The binder covers a surface of a cyanobacterial (2Fe-2S) ferredoxin domain-containing protein where hydrophobic side chains lie across several strands, beside an arginine and a short turn. The binder is a nanobody, numbered sequentially along its chain rather than by an antibody scheme. All structures and binding outcomes here are computational estimates, and none has been measured.

Target sequence: MTHSDSNTPPRRRFVAICQNRSCLRSRSDQVLAAFQQHQSDTLMVAGSGCMGQCGSGPMVRVMPDGTWYCRVSPKDVPKIVTEHLENDRPVKRLLHPRFHPQFDASSFPQPPLSDQ

Starting nanobody: QVQLVESGGGLVQAGGSLRLSCTASGYAFSRSFIAWYRQAPGKERELVAAIDDENIIMYADSVKGRFTISRDNTKNTVSLQMDSLKPEDTAVYYCNAQELGNGYGPSESFWGQGTQVTVSS

Co-folded model of the target and the binder:
Amino acid sequence: MTHSDSNTPPRRRFVAICQNRSCLRSRSDQVLAAFQQHQSDTLMVAGSGCMGQCGSGPMVRVMPDGTWYCRVSPKDVPKIVTEHLENDRPVKRLLHPRFHPQFDASSFPQPPLSDQ
Amino acid sequence: QVQLVESGGGLVQAGGSLRLSCTASGYAFSRSFIAWYRQAPGKERELVAAIDDENIIMYADSVKGRFTISRDNTKNTVSLQMDSLKPEDTAVYYCNAQELGNGYGPSESFWGQGTQVTVSS
């Protein structure tokens, strides 16, 4: 039996927000709450354990994109939602430099055409 | 050709345990975001648990503390240990794999055929 019941895509994204102790000191609980206001059929949000980057918190990962954001504040969340999650444009200033070195531009897909 | 095969479903009494496995061929889980979903009759398919390539794990609230997801990249397998099962866990369980991107952009998604889990009261 195939998975015939509507599972060829819409693309679903998953956003994990680190809730480890050092990220919580930097208000990652507020970051999680801010993302949770945007949950939908296409966006799952959850708190996660340690992401191994305690000095760079709050850490956020967007899946399946593979994006690592660091030092995310609650005020950054609307920008991530609008630019990245809605318009496929990662927020470059928040990218974790260890996982996203200052570009190889061939590592980023071209954004879709838009009115912008 | 990518194939995902789920196994380990069956009939179990409430309070019992099952272990589901999802094994891939033609595809390496080591670079994948893997999720278990379930669908009960008349309900929408819902996320149960997910694990990424760095072992970042997410659970639905309804299964936290009872279910454990894990991966074994040497066997190309992701497992879901389900303990303290309840009748409301009855569903077809599906494995989904998505190739992780380079930080953005599209990825392929693959589904298994599903395995039935039935929990009797």

At the start, binder Phe33, Leu47 and Met58 gather around target Phe14. In CDR2, Asp52 and Asp53 form salt bridges with target Arg61, while Ile56 lies against target Met51 and Trp68. CDR3 follows the target's Pro64 and Asp65 turn, making backbone hydrogen bonds through Gly101 and Gly103. Each round makes substitutions in the incumbent, the best nanobody so far, and is compared with it.

## Round 1: positions 54 and 56

What does Glu54His/Ile56Met do in CDR2?

Result: The variant is about level by the score, so the starting design remains the incumbent. His54 rests on target Trp68 as the glutamate does. Met56 retains target Met51 and Trp68 and also reaches Ser48 and Arg61, while binder Leu100 loses target Met63. The longer reach comes with no net gain.

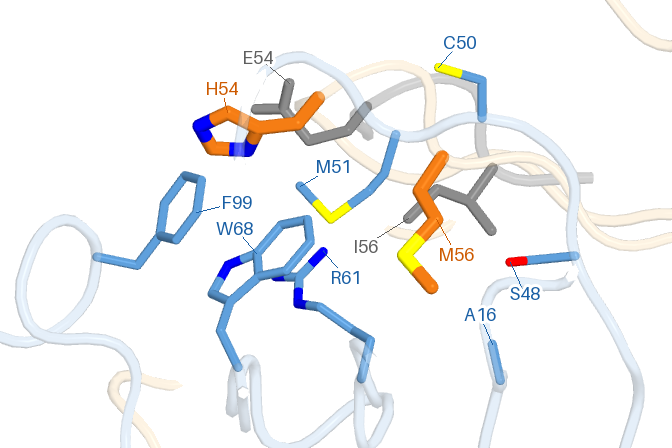
Glu54His/Ile56Met near target Met51, Arg61 and Trp68, with old side chains gray, new ones orange and target residues blue. Throughout, dashed lines are the polar contacts of just the one model drawn; only those that persist from model to model count as bonds in the text.

## Round 2: position 33

How does Phe33Leu fare in CDR1?

Result: The score hardly moves, and Phe33 stays. Leucine covers the same target residues, Phe14 and Met63, although binder Gly103 loses its hydrogen bond to target Thr67. Hydrophobic character may matter more here than an aromatic ring.

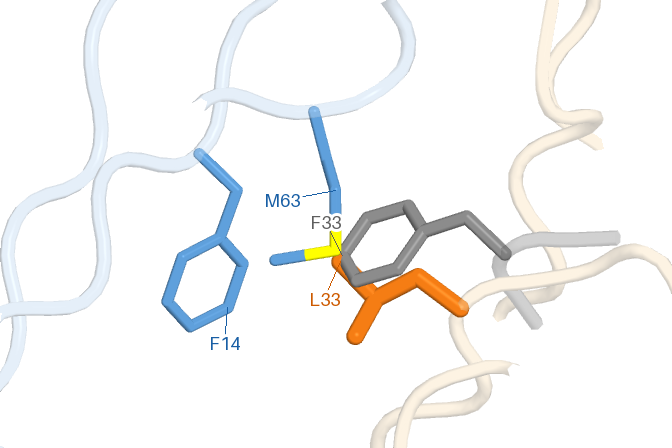
Phe33Leu beside target Phe14 and Met63.

## Round 3: positions 100 and 103

What follows from Leu100Thr/Gly103Glu in CDR3?

Result: The pair roughly ties with the incumbent and is not kept. Leucine's packing against target Met63 and Pro64 gives way to glancing contacts, and Glu103 lacks glycine's backbone hydrogen bonds to target Asp65 and Thr67. The contacts do not explain why these losses cost so little.

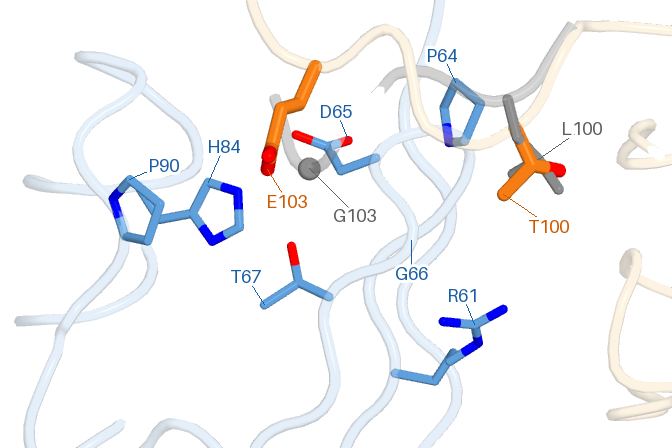
Leu100Thr/Gly103Glu near target Pro64, Asp65 and Thr67, with the old binder laid onto the new pose.

## Round 4: positions 28 and 98

Where does Ala28Ser/Gln98Asn leave the design?

Result: It is superior by the score and becomes the incumbent. Neither residue at CDR1 position 28 holds a steady contact with the target. In CDR3, the shorter Asn98 meets target Pro64 as glutamine does, while binder Leu100 loses target Met63. These contacts do not account for the gain, and neither substitution can be credited alone.

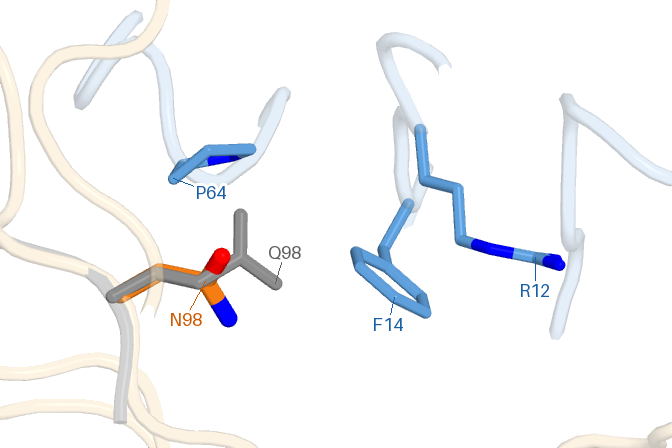
Gln98Asn with target Arg12, Phe14 and Pro64.

## Round 5: positions 100, 101 and 103

What happens when Leu100Arg/Gly101Lys/Gly103Glu adds charges to CDR3?

Result: By the score, the variant is far inferior and is dropped. In the incumbent, Leu100 lies against target Pro64 and the glycines bond to the backbone of the target's turn. The variant cannot be placed reliably, so its contacts are unknown. Long, charged side chains may together hinder that close approach.

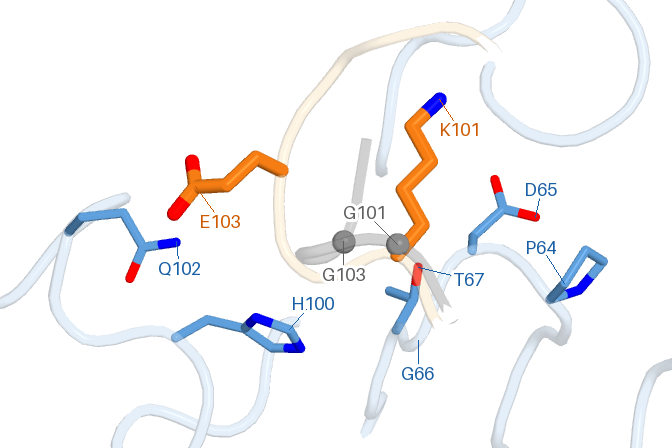
Gly101Lys/Gly103Glu near target Pro64, Asp65 and Thr67, with the variant laid onto the earlier design's pose.

## Round 6: position 100

What does Leu100Arg do by itself?

Result: Arginine is inferior by the score, so Leu100 stays. Leucine sits against target Pro64, whereas arginine only grazes Pro64 and Gly66. A positive charge probably suits the nonpolar proline ring poorly, especially with target Arg61 nearby. The milder loss than in round 5 suggests that the glycine substitutions add to the harm there.

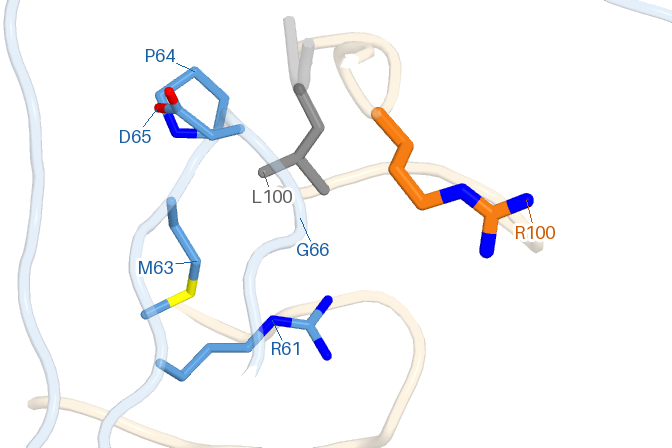
Leu100Arg beside target Arg61, Pro64 and Gly66.

## Round 7: positions 101, 102 and 106

How does CDR3 respond to Gly101Asn/Asn102His/Pro106Asp?

Result: The score is essentially unchanged, and the incumbent stands. Positions 101 and 102 keep their backbone bonds to target Pro64 and Asp65, but Asp106 only brushes target Arg11, where proline packs against both Arg11 and Pro64. The pose shifts, and binder Leu47 loses target Met44. New contacts, including a backbone bond from binder Ile57 to target Gly49, may compensate.

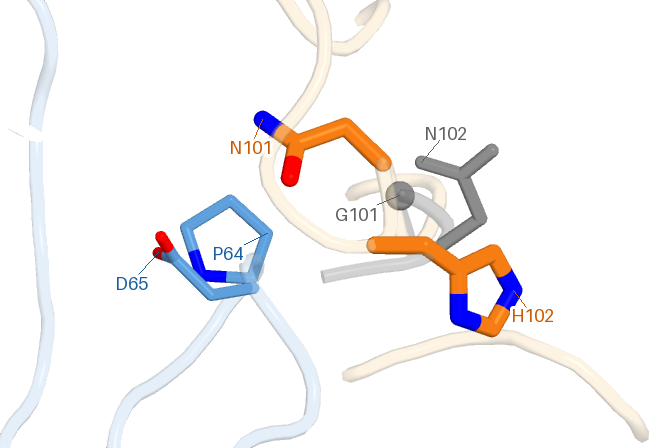
Gly101Asn/Asn102His at target Pro64 and Asp65.

## Round 8: position 53

What is the effect of Asp53Thr in CDR2?

Result: This substitution is inferior by the score and is discarded. Aspartate forms a salt bridge with target Arg61, which neutral threonine scarcely reaches. Binder Phe33 and Leu100 pick up target Pro64 and Gly66 respectively, but that packing apparently cannot replace the charge pair.

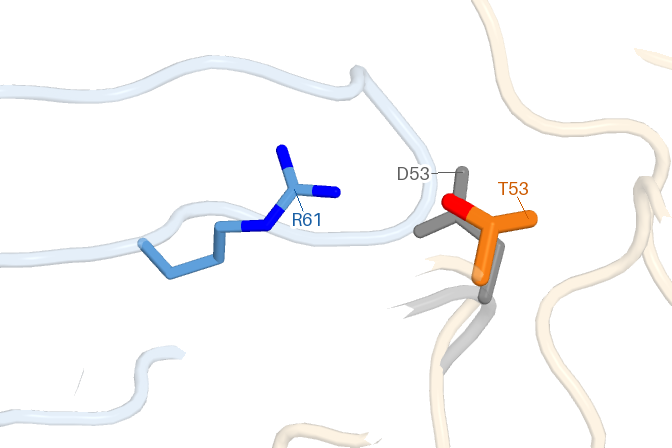
Asp53Thr next to target Arg61.

## Round 9: positions 100, 105 and 106

How does Leu100Tyr/Gly105Lys/Pro106Tyr compare?

Result: The incumbent holds, as the variant is inferior by the score. Tyr100 trades target Pro64 for Arg61 and Gly66, Lys105 merely skims target Asp65, and Tyr106 adds target Arg13 to proline's contacts. Packing grows elsewhere too, but binder Asn102 loses its backbone bond to target Asp65. The added bulk may disturb the fit along the turn.

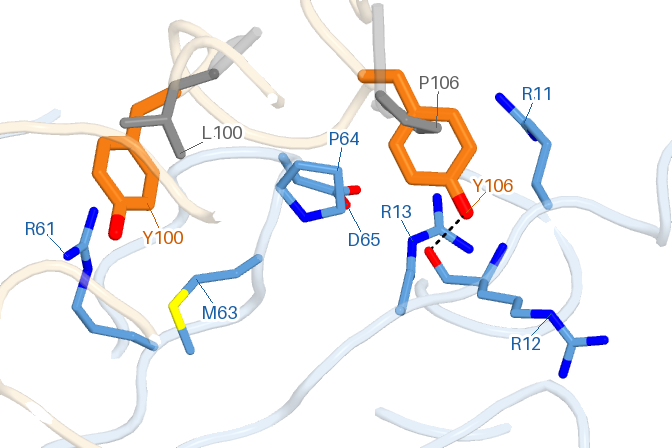
Leu100Tyr/Pro106Tyr among target Arg11, Arg13, Arg61 and Pro64.

## Round 10: position 105

What comes of Gly105Trp in CDR3?

Result: The two designs are comparable by the score, and glycine stays. Glycine makes only faint contact, while tryptophan spreads over target Arg11, Arg12, Arg13 and Pro64 and forms a backbone hydrogen bond to target Asp65. Binder Phe33 gains target Pro64, and binder Pro106 loses target Arg11. More contact evidently need not mean stronger predicted binding.

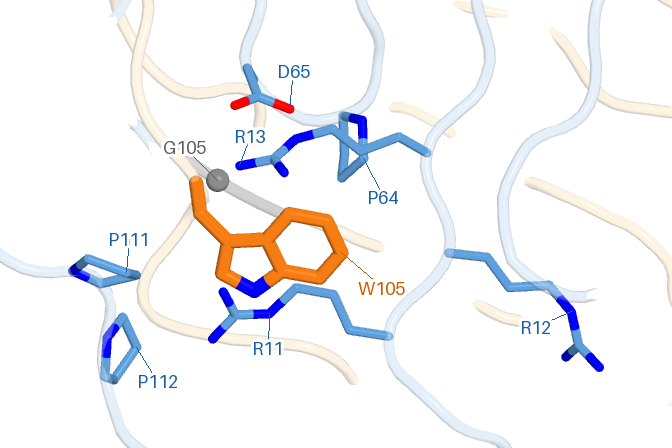
Gly105Trp with target Arg11, Arg12, Arg13, Pro64 and Asp65.

## Round 11: position 56

How does CDR2 take Ile56Arg?

Result: It proves far inferior by the score and is set aside. Isoleucine lies against target Met51 and Trp68, whereas the arginine variant has no dependable placement. Since methionine is tolerated in round 1, the likely problem is a positive charge in a hydrophobic site close to target Arg61.

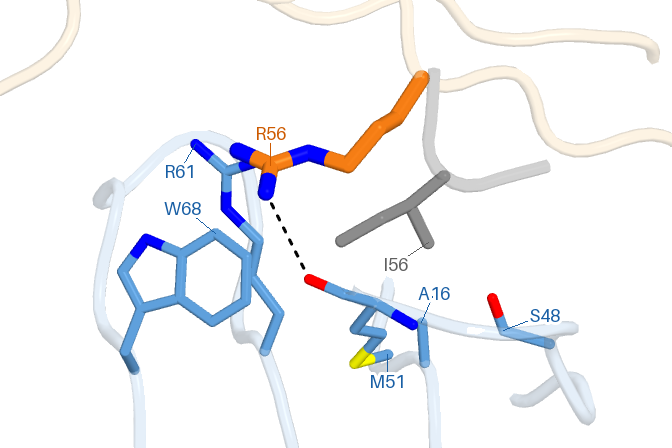
Ile56Arg near target Met51, Arg61 and Trp68.

## Round 12: positions 53, 104 and 106

What does Asp53Tyr/Tyr104Leu/Pro106Ile do across CDR2 and CDR3?

Result: The combination is markedly inferior by the score, leaving the incumbent in place. Its pose is too uncertain to read. It removes an aspartate that pairs with target Arg61, a tyrosine that grazes target Asp65 and a proline resting on target Arg11 and Pro64. Round 8 makes the lost charge a plausible part of the cause.

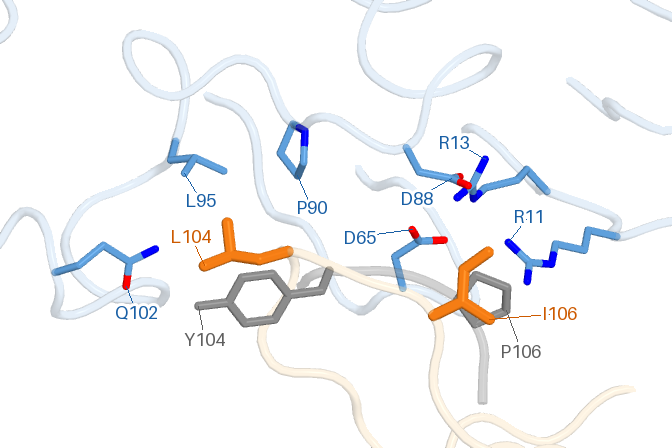
Tyr104Leu/Pro106Ile near target Arg11, Asp65, Pro90 and Leu95.

## Round 13: positions 33 and 52

How do the conservative substitutions Phe33Tyr/Asp52Glu fare?

Result: Together they are inferior by the score, and neither is kept. In the incumbent, Phe33 meets target Phe14 and Met63, while Asp52 pairs with target Arg61 and touches Met63. No trustworthy pose emerges for the variant. The added hydroxyl, the longer acid or both may fit poorly around target Met63.

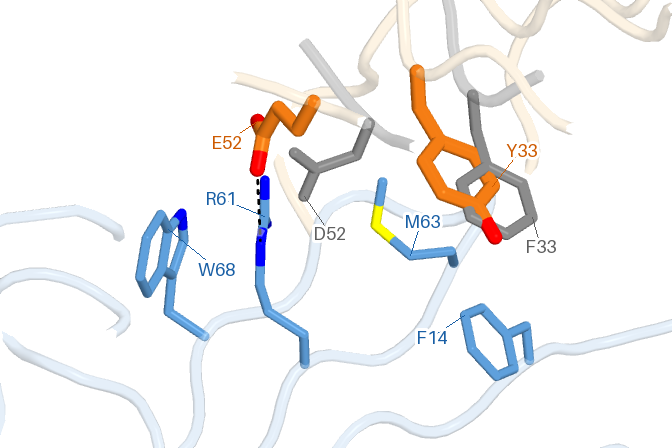
Phe33Tyr/Asp52Glu with target Phe14, Arg61 and Met63.

## Round 14: positions 54, 55 and 107

What happens with Glu54Ile/Asn55Arg/Ser107Gly?

Result: Superior by the score, this variant takes over as the incumbent. Ile54 keeps target Trp68 and adds Met51, while positions 55 and 107 have no lasting target contact before or after. Binder Ile56 moves from target Trp68 to Ser48, and binder Phe33 and Arg45 gain target Pro64 and Pro9 respectively. Binder Asn102 loses its backbone bond to target Asp65. A better hydrophobic match at position 54 is plausible, though no variant isolates it.

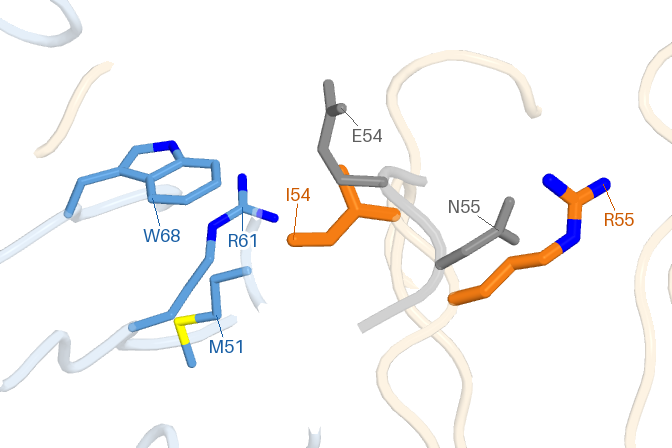
Glu54Ile/Asn55Arg near target Met51, Arg61 and Trp68.

## Round 15: positions 53, 54 and 105

Where does Asp53Gly/Ile54Pro/Gly105Ile lead?

Result: The design is inferior by a wide margin in the score and is dropped. Gly53 loses the salt bridge to target Arg61, Pro54 loses target Met51 and Trp68, and position 105 still only brushes target Asp65. The pose shifts as well. Losing neighbouring anchors, perhaps with a reshaped CDR2 backbone, probably explains the fall.

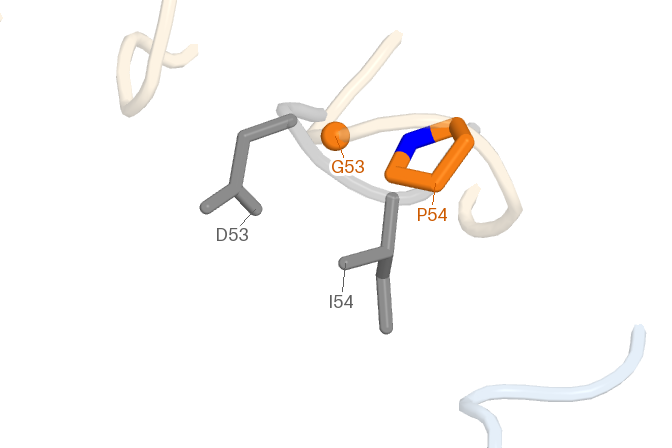
Asp53Gly/Ile54Pro with the old binder laid onto the new pose and no target residue close enough to draw.

## Round 16: position 58

What does Met58Phe change in CDR2?

Result: Phenylalanine is superior by the score and joins the incumbent. It keeps methionine's contacts with target Phe14, Val15, Ala16, Met44 and Ala46 and adds Met63. Binder Tyr104 also gains target Leu95. The gain belongs to this single substitution, probably because a broad, rigid ring covers the hydrophobic strands more fully than a flexible chain.

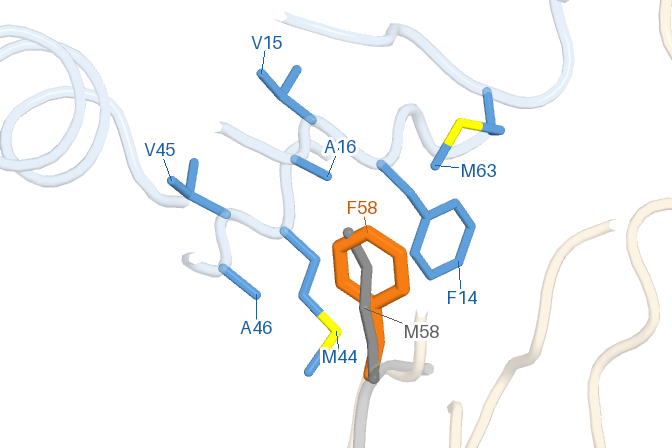
Met58Phe against target Phe14, Ala16, Met44, Ala46 and Met63.

## Round 17: positions 58 and 102

How does Phe58Val/Asn102Tyr compare?

Result: By the score it is far inferior, and the incumbent stays. Of the ring's partners, Val58 retains only target Ala46, and binder Ala50 and Ile56 also lose packing. Tyr102 lacks asparagine's backbone hydrogen bond to target His100. Valine seems too small for the patch, although both substitutions may contribute.

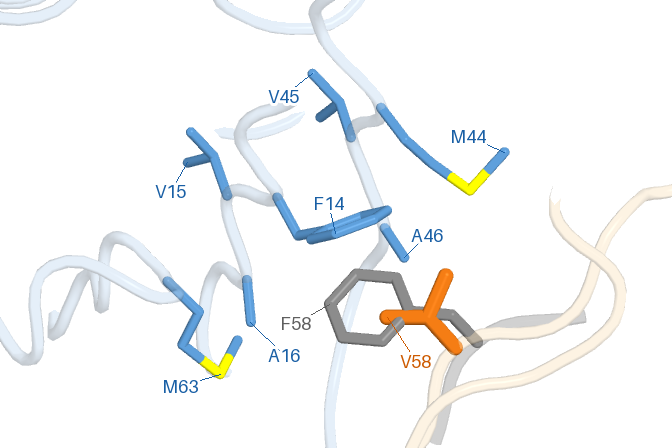
Phe58Val with target Phe14, Ala16, Met44, Ala46 and Met63.

## Round 18: positions 100 and 102

What follows from Leu100Trp/Asn102Lys?

Result: The pair is greatly inferior by the score and is not adopted. Trp100 meets target Gly66 instead of Pro64, and Lys102 loses the bond to target His100. Binder Tyr104 gains target Phe103, but binder Gly101 and Gly103 lose their backbone bonds to target Pro64 and Asp65. The large indole may pry CDR3 away from the turn.

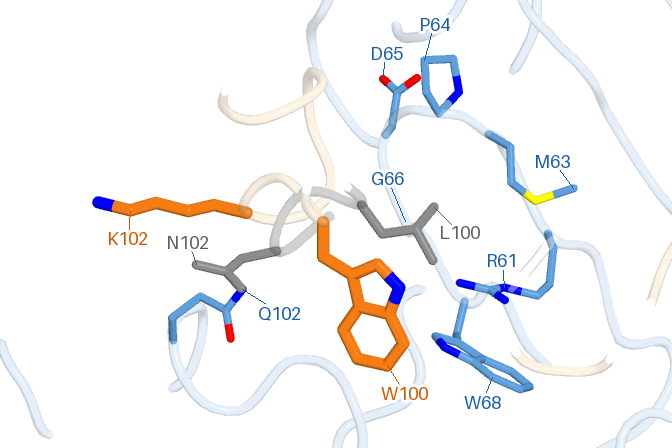
Leu100Trp/Asn102Lys near target Pro64, Asp65 and Gly66.

## What does this target want from a binder?

The best design comes from round 16 and carries Ala28Ser/Glu54Ile/Asn55Arg/Met58Phe/Gln98Asn/Ser107Gly. It is far superior to the start by the score, and its interface is predicted with confidence.

Final nanobody: QVQLVESGGGLVQAGGSLRLSCTASGYSFSRSFIAWYRQAPGKERELVAAIDDIRIIFYADSVKGRFTISRDNTKNTVSLQMDSLKPEDTAVYYCNANELGNGYGPGESFWGQGTQVTVSS

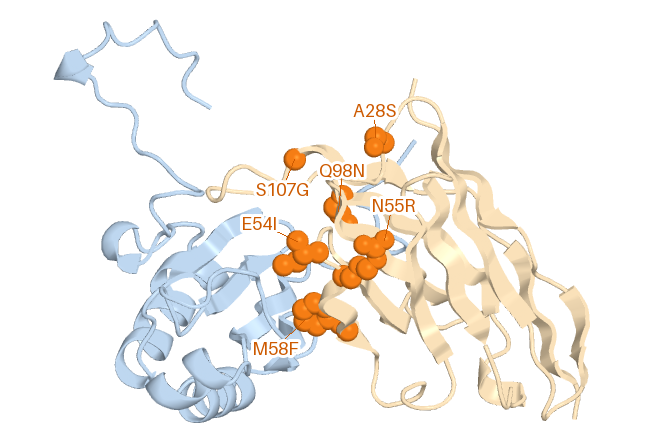
The whole final complex, with the target pale blue, the binder pale orange and side chains that differ from the start as orange spheres.

The predictions favor broad hydrophobic cover over target Phe14, Met44 and Met63. Phenylalanine at binder position 58 has the clearest support, accompanied by Leu47 and a nonpolar residue at 33. They also favor hydrophobic side chains at binder positions 54 and 56, around target Met51 and Trp68, and aspartates at 52 and 53 facing target Arg61, with direct evidence for Asp53.

Along target Pro64 and Asp65, the favored CDR3 lies close enough for backbone hydrogen bonds and has a modestly sized residue such as leucine at position 100. Binder Ser28, Arg55, Asn98 and Gly107 arrive in groups, so their individual value is unknown.

The predictions argue against arginine at binder positions 56 or 100 and against removing the charge at 53. Less certainly, since other substitutions accompany them, they disfavor a small residue at 58 and large aromatics at 100. Extra bulk against the target's Arg11 to Arg13 stretch adds contact without improving predicted binding.